# A minibinder on the active-site face of bacterial glutaredoxin

The surface covered by this 90-residue minibinder lay beside the redox-active cysteines of its target, a bacterial glutaredoxin. It comprised a helix bearing both charged and nonpolar side chains, the loop that followed it, and a neighbouring aromatic patch.

Target sequence: MTVKVYSTKTCPWCVKVKEYLDSLHVAFDEVDVSADREAAMELVKKTKQMGVPVTQIEDRFIVGYDPGSLETCLREAGLL

Starting binder: GGEDEEEFLEELVEAVFEYGAASPSERARVVRRHARRLLRAFRRAYPRYRRVSLRRFARALLRLLRRREGFEPYDFHTEEFIRELERALQ

Computed backbone of the complex, before any changes:
Amino acid sequence: MTVKVYSTKTCPWCVKVKEYLDSLHVAFDEVDVSADREAAMELVKKTKQMGVPVTQIEDRFIVGYDPGSLETCLREAGLL
Amino acid sequence: GGEDEEEFLEELVEAVFEYGAASPSERARVVRRHARRLLRAFRRAYPRYRRVSLRRFARALLRLLRRREGFEPYDFHTEEFIRELERALQ
Repeated sequence: MTVKVYSTKTCPWCVKVKEYLDSLHVAFDEVDVSADREAAMELVKKTKQMGVPVTQIEDRFIVGYDPGSLETCLREAGLL
Repeated sequence: GGEDEEEFLEELVEAVFEYGAASPSERARVVRRHARRLLRAFRRAYPRYRRVSLRRFARALLRLLRRREGFEPYDFHTEEFIRELERALQ
């Protein structure tokens, strides 16, 4: 899997990202950052902020619900 | 700069996780233990907040963390920790 969504269980914007990816038939893994200290640290190192959702597409990290950036990065990665 | 911001955020994550793992009776102590360290790191990391007071720190931190549309602080303990920080530093 080359797509990963960093989320928490009660995050409405994370739901929107996942629904968007589902609508595009893009497979992804989920990481619950509230339950995984190492994932939370990685997120801070990669994005220099601690909010969710964050979508990792290969080596790129898209912060927040941002369908435009998500679509662009997915196409560049060959996943659309 | 970026290295100082990363260091601050890492320290904040550590504090929030320790807070979440603590029993309710110990949580105020966890907040107090981290407060001055976090404030010092915050001042180093963000020049516009270089002289922010303890009293205003929690609000400044909330403003920093909520700047982006379409996302939230990434665990439920973060907001709770910041509210406790505000109370503990009155």

All structures and effects described here were computed, and none was measured.

The binder's first helix lay along target residues R37 to M50, while a binder loop reached W13, G51, V52 and Y65 of the target. Each mutant was made from, and compared with, the best design so far, called the reference. Mutation positions always refer to the binder.

## 1. Position 71

Changing F to Y at position 71, in the loop, left predicted binding essentially unchanged. Both rings rested on the target's G51 and V52. The added hydroxyl formed a hydrogen bond to target Q49, but binder L9 lost contact with target M50. The starting design remained the reference.

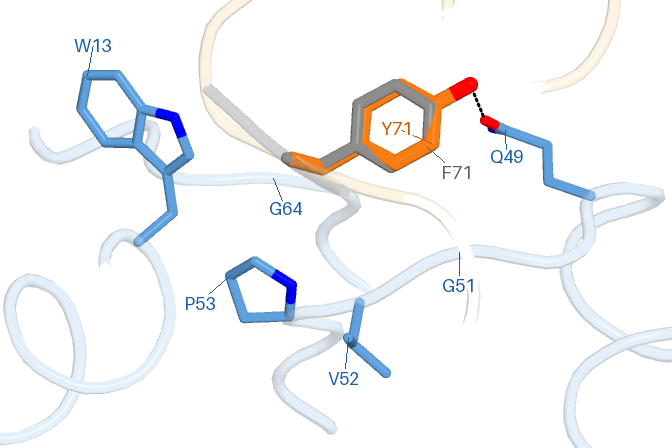
F to Y at position 71 near target Q49, G51 and V52, with the old side chain gray, the new one orange and target residues blue. Throughout, dashed lines are the polar contacts of just the one model drawn; some don't hold up in repeat predictions, and the text doesn't count them.

## 2. Position 75

D to E at position 75 had no appreciable effect on the modelled interaction and was not kept. The loop aspartate had touched the target's T8 and S34, whereas the longer glutamate only grazed T8. Those contacts apparently contributed little.

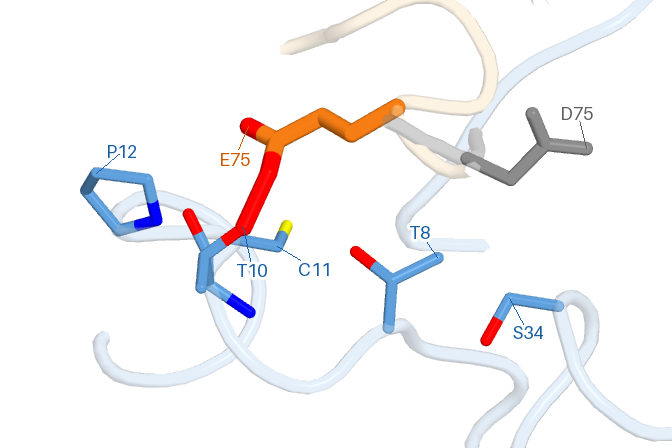
D to E at position 75, beside target T8 and S34.

## 3. Position 76

F to E at position 76, in the fourth helix, was predicted to boost binding. Neither residue made steady contact with the target, so the effect was presumably indirect. Binder F71 extended its packing to target Q49, M50 and V63, while binder L9 left M50, suggesting that the loop had settled differently. This mutant became the reference.

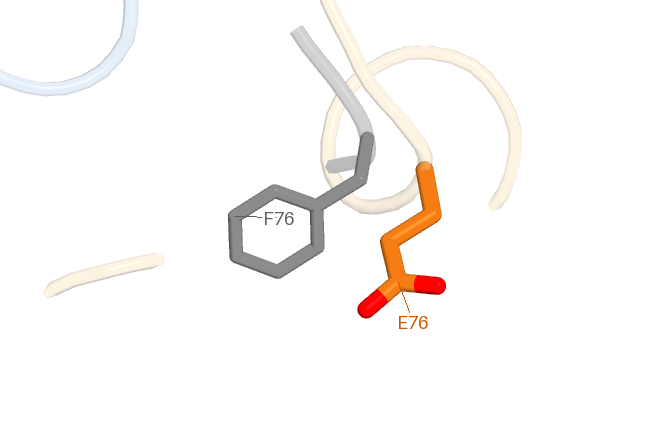
F to E at position 76, with no target residue near enough to be drawn.

## 4. Positions 68, 71 and 74

Together, R to N at position 68, F to Y at position 71 and Y to D at position 74 left expected affinity about level. N68 traded packing on target V63 for a hydrogen bond to Q49, and Y71 bonded to the target backbone at M50 and G51. D74 lost the tyrosine's hydrogen bonds and packing at target T8 and A40. Gains and losses may have cancelled, and the reference stood.

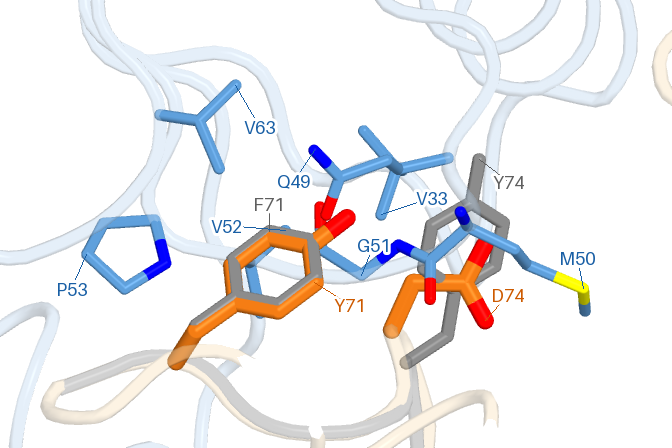
F to Y at position 71 and Y to D at position 74, around target V33, M50, G51 and V52.

## 5. Position 6

Predicted binding held steady with E to Q at position 6, which was not adopted. This first-helix residue kept its contact with target K45 and gained a hydrogen bond to K48. A neutral polar group seemed to serve as well as an acid beside these lysines.

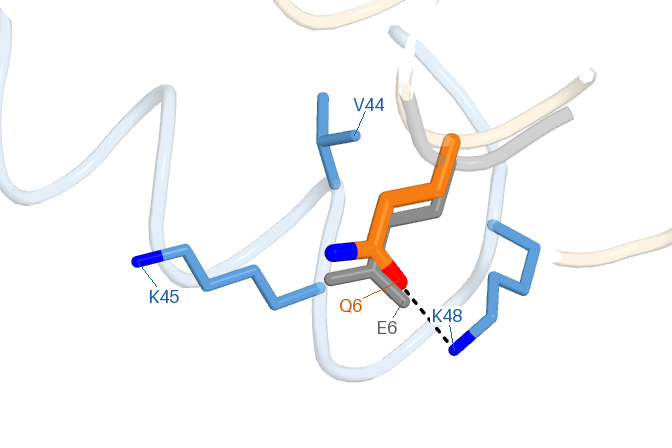
E to Q at position 6, facing target K45 and K48.

## 6. Positions 10, 12 and 74

With E to F at position 10, L to F at position 12 and Y to V at position 74, the modelled interaction got weaker. In the first helix, F10 added target V44 to its M41 contact, and F12 stayed on M50. V74 no longer reached target T8, A40 or V52, and binder F71 lost part of its packing. Loosening of the loop may have outweighed the added nonpolar contact. The set was discarded.

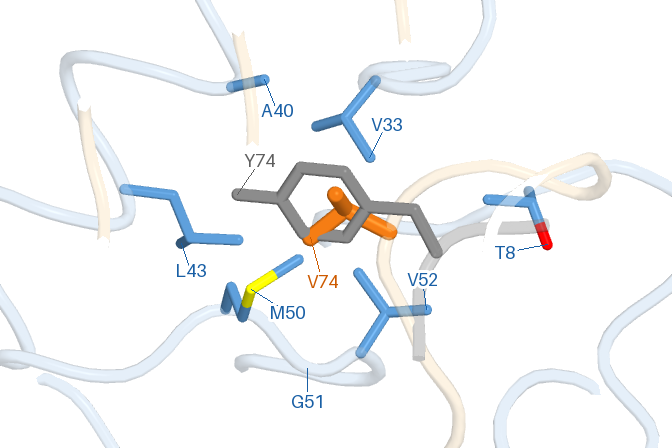
Y to V at position 74, among target T8, V33, A40 and M50.

## 7. Position 73

P to V at position 73 made no real difference to expected affinity, and proline stayed. Both residues merely brushed the target's M50 and G51, and the loop apparently did not depend on proline's rigidity.

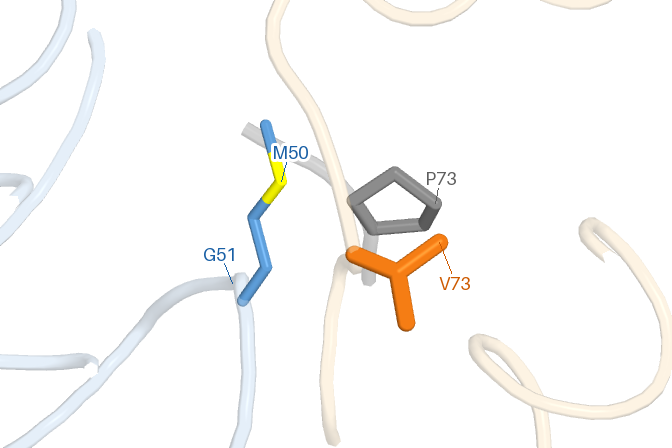
P to V at position 73, near target M50 and G51.

## 8. Position 17

F to E at position 17, in the first helix, was neutral for predicted binding. The ring had covered target S34, D36, R37 and A40. Glutamate touched only R37 but formed a salt bridge with it, which plausibly compensated for the lost packing. The reference retained phenylalanine.

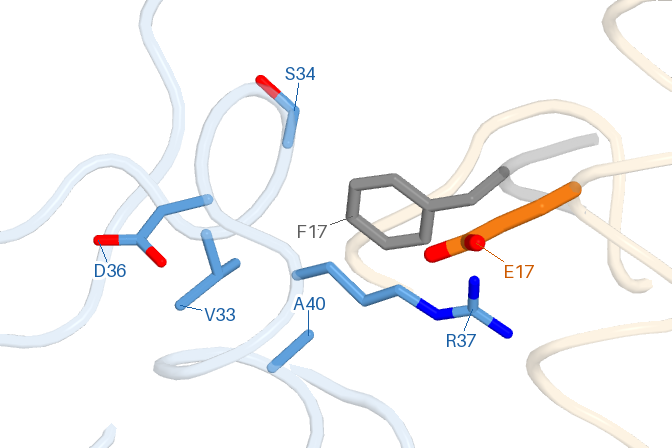
F to E at position 17, near target S34, D36, R37 and A40.

## 9. Position 69

E to Y at position 69 was expected to reduce affinity. This loop residue went from skimming target W13 to packing on Q49. Meanwhile, binder G70 lost its backbone hydrogen bond to target Y65, and binder R68 and F71 each lost some packing. The new ring seemed to gain its contact at its neighbours' expense, and was rejected.

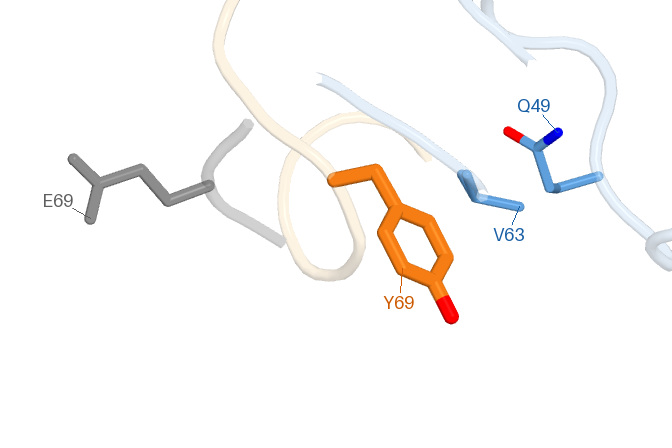
E to Y at position 69 near target Q49 and V63, with the old binder overlaid on the new pose.

## 10. Position 13

V to P at position 13 was predicted to diminish binding severely. Valine had sat against the target's M41 and M50, but the mutant could not be placed reliably on the target. Proline lacks the backbone NH needed for helical hydrogen bonding and probably distorted the first helix. Valine was retained.

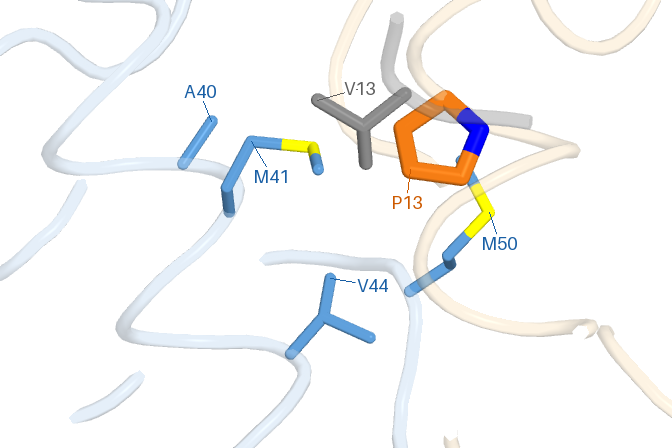
V to P at position 13, opposite target M41, V44 and M50.

## 11. Positions 2, 67 and 71

Combining G to D at position 2, R to Y at position 67 and F to D at position 71 weakened the modelled interaction. Position 2 remained at the fringe of target K48, and Y67 came to rest on target G51. D71 made only glancing contacts where phenylalanine had packed broadly. A small charged group seemed ill suited to the nonpolar patch at target V52 and V63, though its effect was not isolated. None of the mutations was kept.

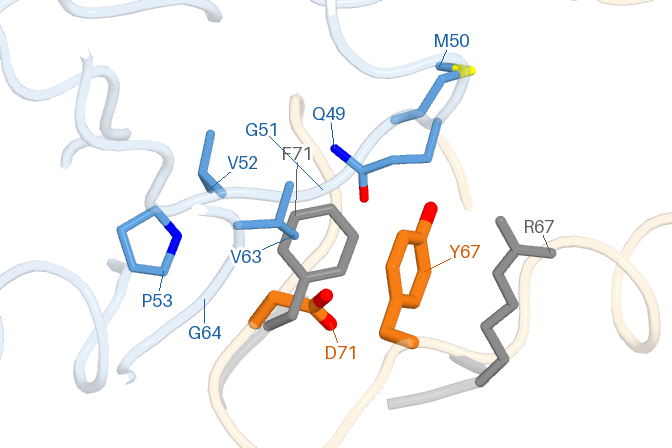
F to D at position 71 and R to Y at position 67, near target Q49, G51, V52 and V63.

## 12. Positions 12, 70 and 71

Expected affinity fell with L to Q at position 12, G to Q at position 70 and F to Y at position 71. Q70 added packing on target W13 and Y65, but Y71 held only G51 and V52, and binder T78 left target M50. Q12 still touched M50, now with a polar side chain. Since tyrosine at 71 had been tolerated earlier, the other mutations or the combination may have been responsible. The reference was unchanged.

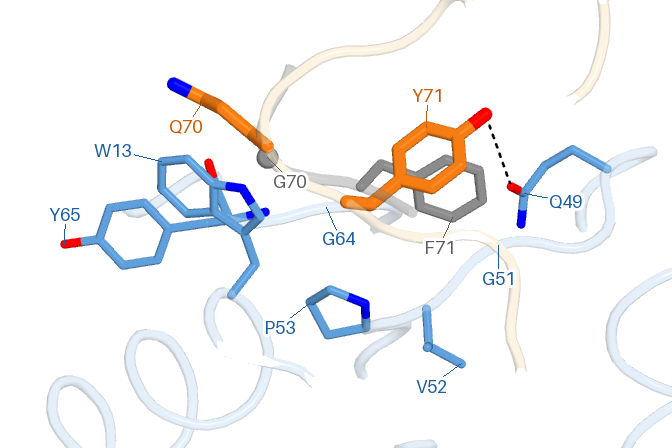
F to Y at position 71 and G to Q at position 70, beside target W13, V52 and Y65.

## 13. Positions 14, 17 and 70

E to K at position 14, F to I at position 17 and G to S at position 70 made the modelled interaction much weaker. The first helix's salt bridge to target R37 gave way to two positive charges in close proximity, and I17 touched only R37. S70 gained packing on target W13 and Y65 and a further hydrogen bond to the Y65 backbone. Charge repulsion was a likely, though unproven, cause of the decline, and the set was dropped.

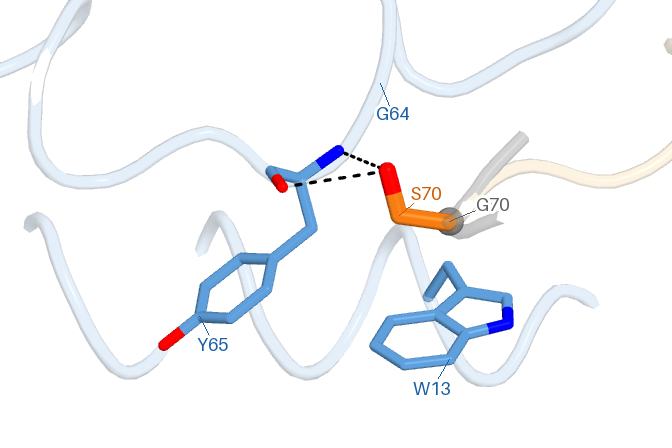
G to S at position 70, near target W13, G64 and Y65.

## 14. Positions 68, 70 and 77

The combination of R to Y at position 68, G to F at position 70 and H to N at position 77 was expected to enhance affinity. Y68 added target Q49 to its V63 contact. F70 packed on target W13 and Y65 while preserving the backbone hydrogen bond to Y65. Position 77 made no steady contact before or after. A ring plausibly suited the aromatic patch better than glutamine or serine had, although no single mutation could be credited. This mutant became the reference.

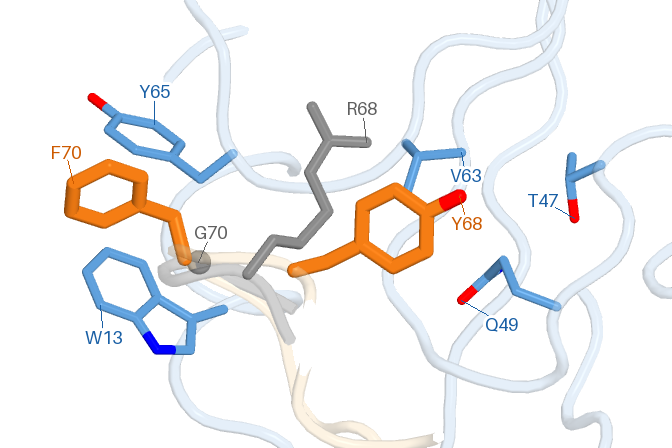
G to F at position 70 and R to Y at position 68, against target W13, Q49, V63 and Y65.

## 15. Position 72

E to R at position 72 was predicted to diminish binding and was rejected. Glutamate had nestled against target C11, P12 and W13, with its backbone hydrogen-bonded to that of V52. Arginine exchanged all this for a bond to the target's T10 backbone, and binder F70 lost its bond to target Y65. The longer, positive side chain probably displaced the loop.

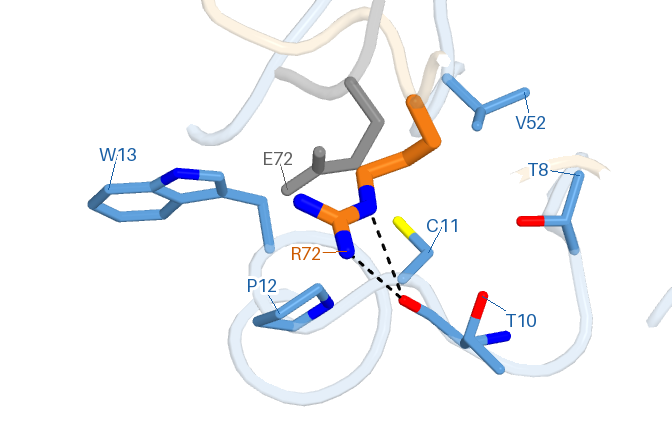
E to R at position 72, by target T10, C11, P12, W13 and V52.

## 16. Position 71

The modelled interaction got stronger with F to M at position 71. In this reference, the phenylalanine packed only on target G51, whereas methionine also reached V52 and V63. A flexible nonpolar chain may have fitted better now that positions 68 and 70 carried rings. The mutation was carried forward into the reference.

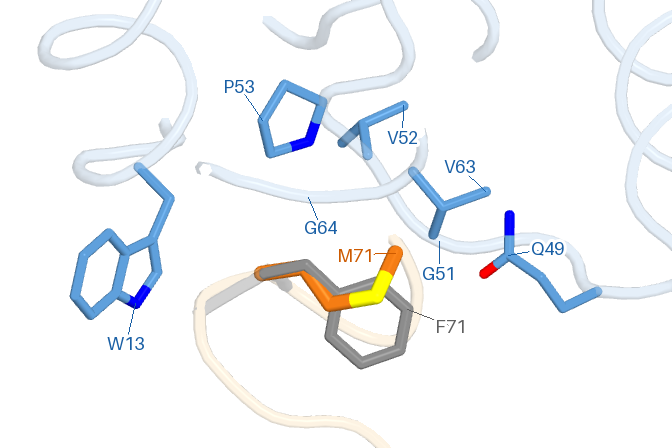
F to M at position 71, over target G51, V52 and V63.

## 17. Position 76

E to D at position 76 left predicted binding much as it was. Neither acid touched the target steadily, so side-chain length seemed unimportant here. Glutamate stayed.

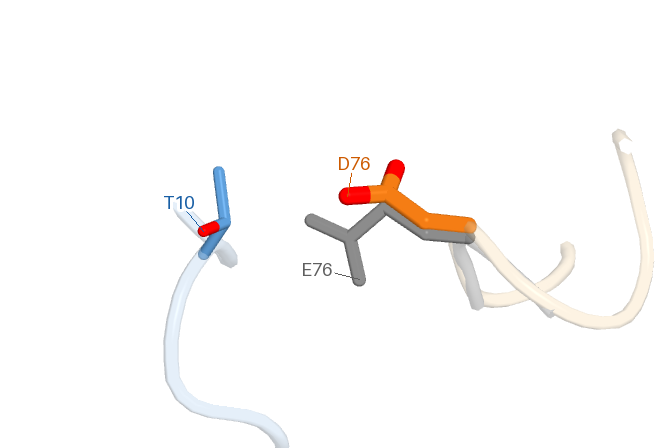
E to D at position 76, with target T10 nearby.

## 18. Position 17

F to Y at position 17 was expected to reduce affinity and was not kept. The hydroxyl-bearing ring bonded to the backbone of target V33 but lost packing on S34, A35 and A40. Satisfying the hydroxyl may have pulled the ring out of position, with no salt bridge to compensate as glutamate had provided.

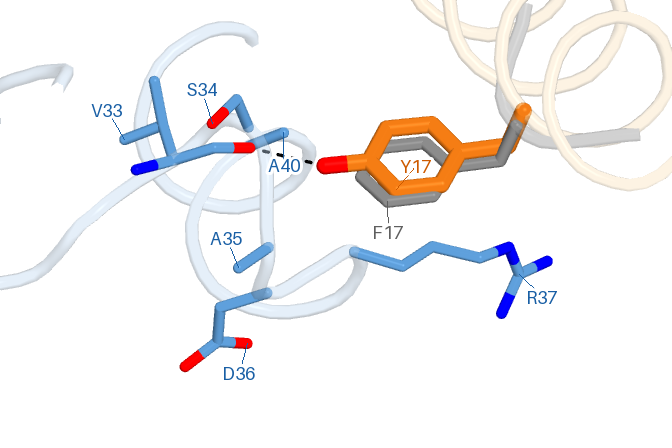
F to Y at position 17, near target V33, S34, A35, R37 and A40.

## The resulting design

Mutant 16 was the best overall, with far stronger predicted binding than the starting design and a confidently modelled interface. It carried Y68, F70, M71, E76 and N77.

Final binder: GGEDEEEFLEELVEAVFEYGAASPSERARVVRRHARRLLRAFRRAYPRYRRVSLRRFARALLRLLRRYEFMEPYDENTEEFIRELERALQ

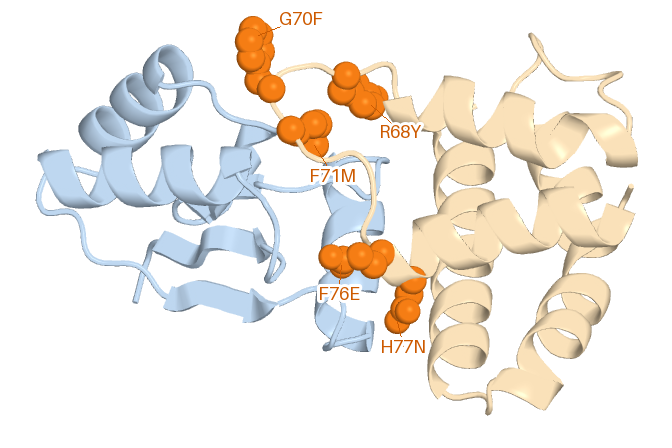
The final complex, with the target pale blue, the binder pale orange and side chains that differ from the start as orange spheres.

## What the target wants

The predictions favored an unbroken first helix, with nonpolar L9, L12 and V13 against the target's M41, V44 and M50, and acidic E14 opposite target R37. Position 17 accepted phenylalanine for packing or glutamate for charge pairing.

In the loop, they favored backbone hydrogen bonds from binder positions 70 and 72 to target Y65 and V52, with glutamate at 72 beside the active site. Methionine suited position 71, and rings at 68 and 70 were favored as part of a set. Just outside the interface, position 76 preferred an acid to phenylalanine.

The predictions argued against proline at 13, tyrosine at 17 or 69, and arginine at 72. Lysine at 14 and aspartate at 71 were also suspect, though seen only in combinations. An added hydrogen bond brought no dependable gain when existing packing was lost.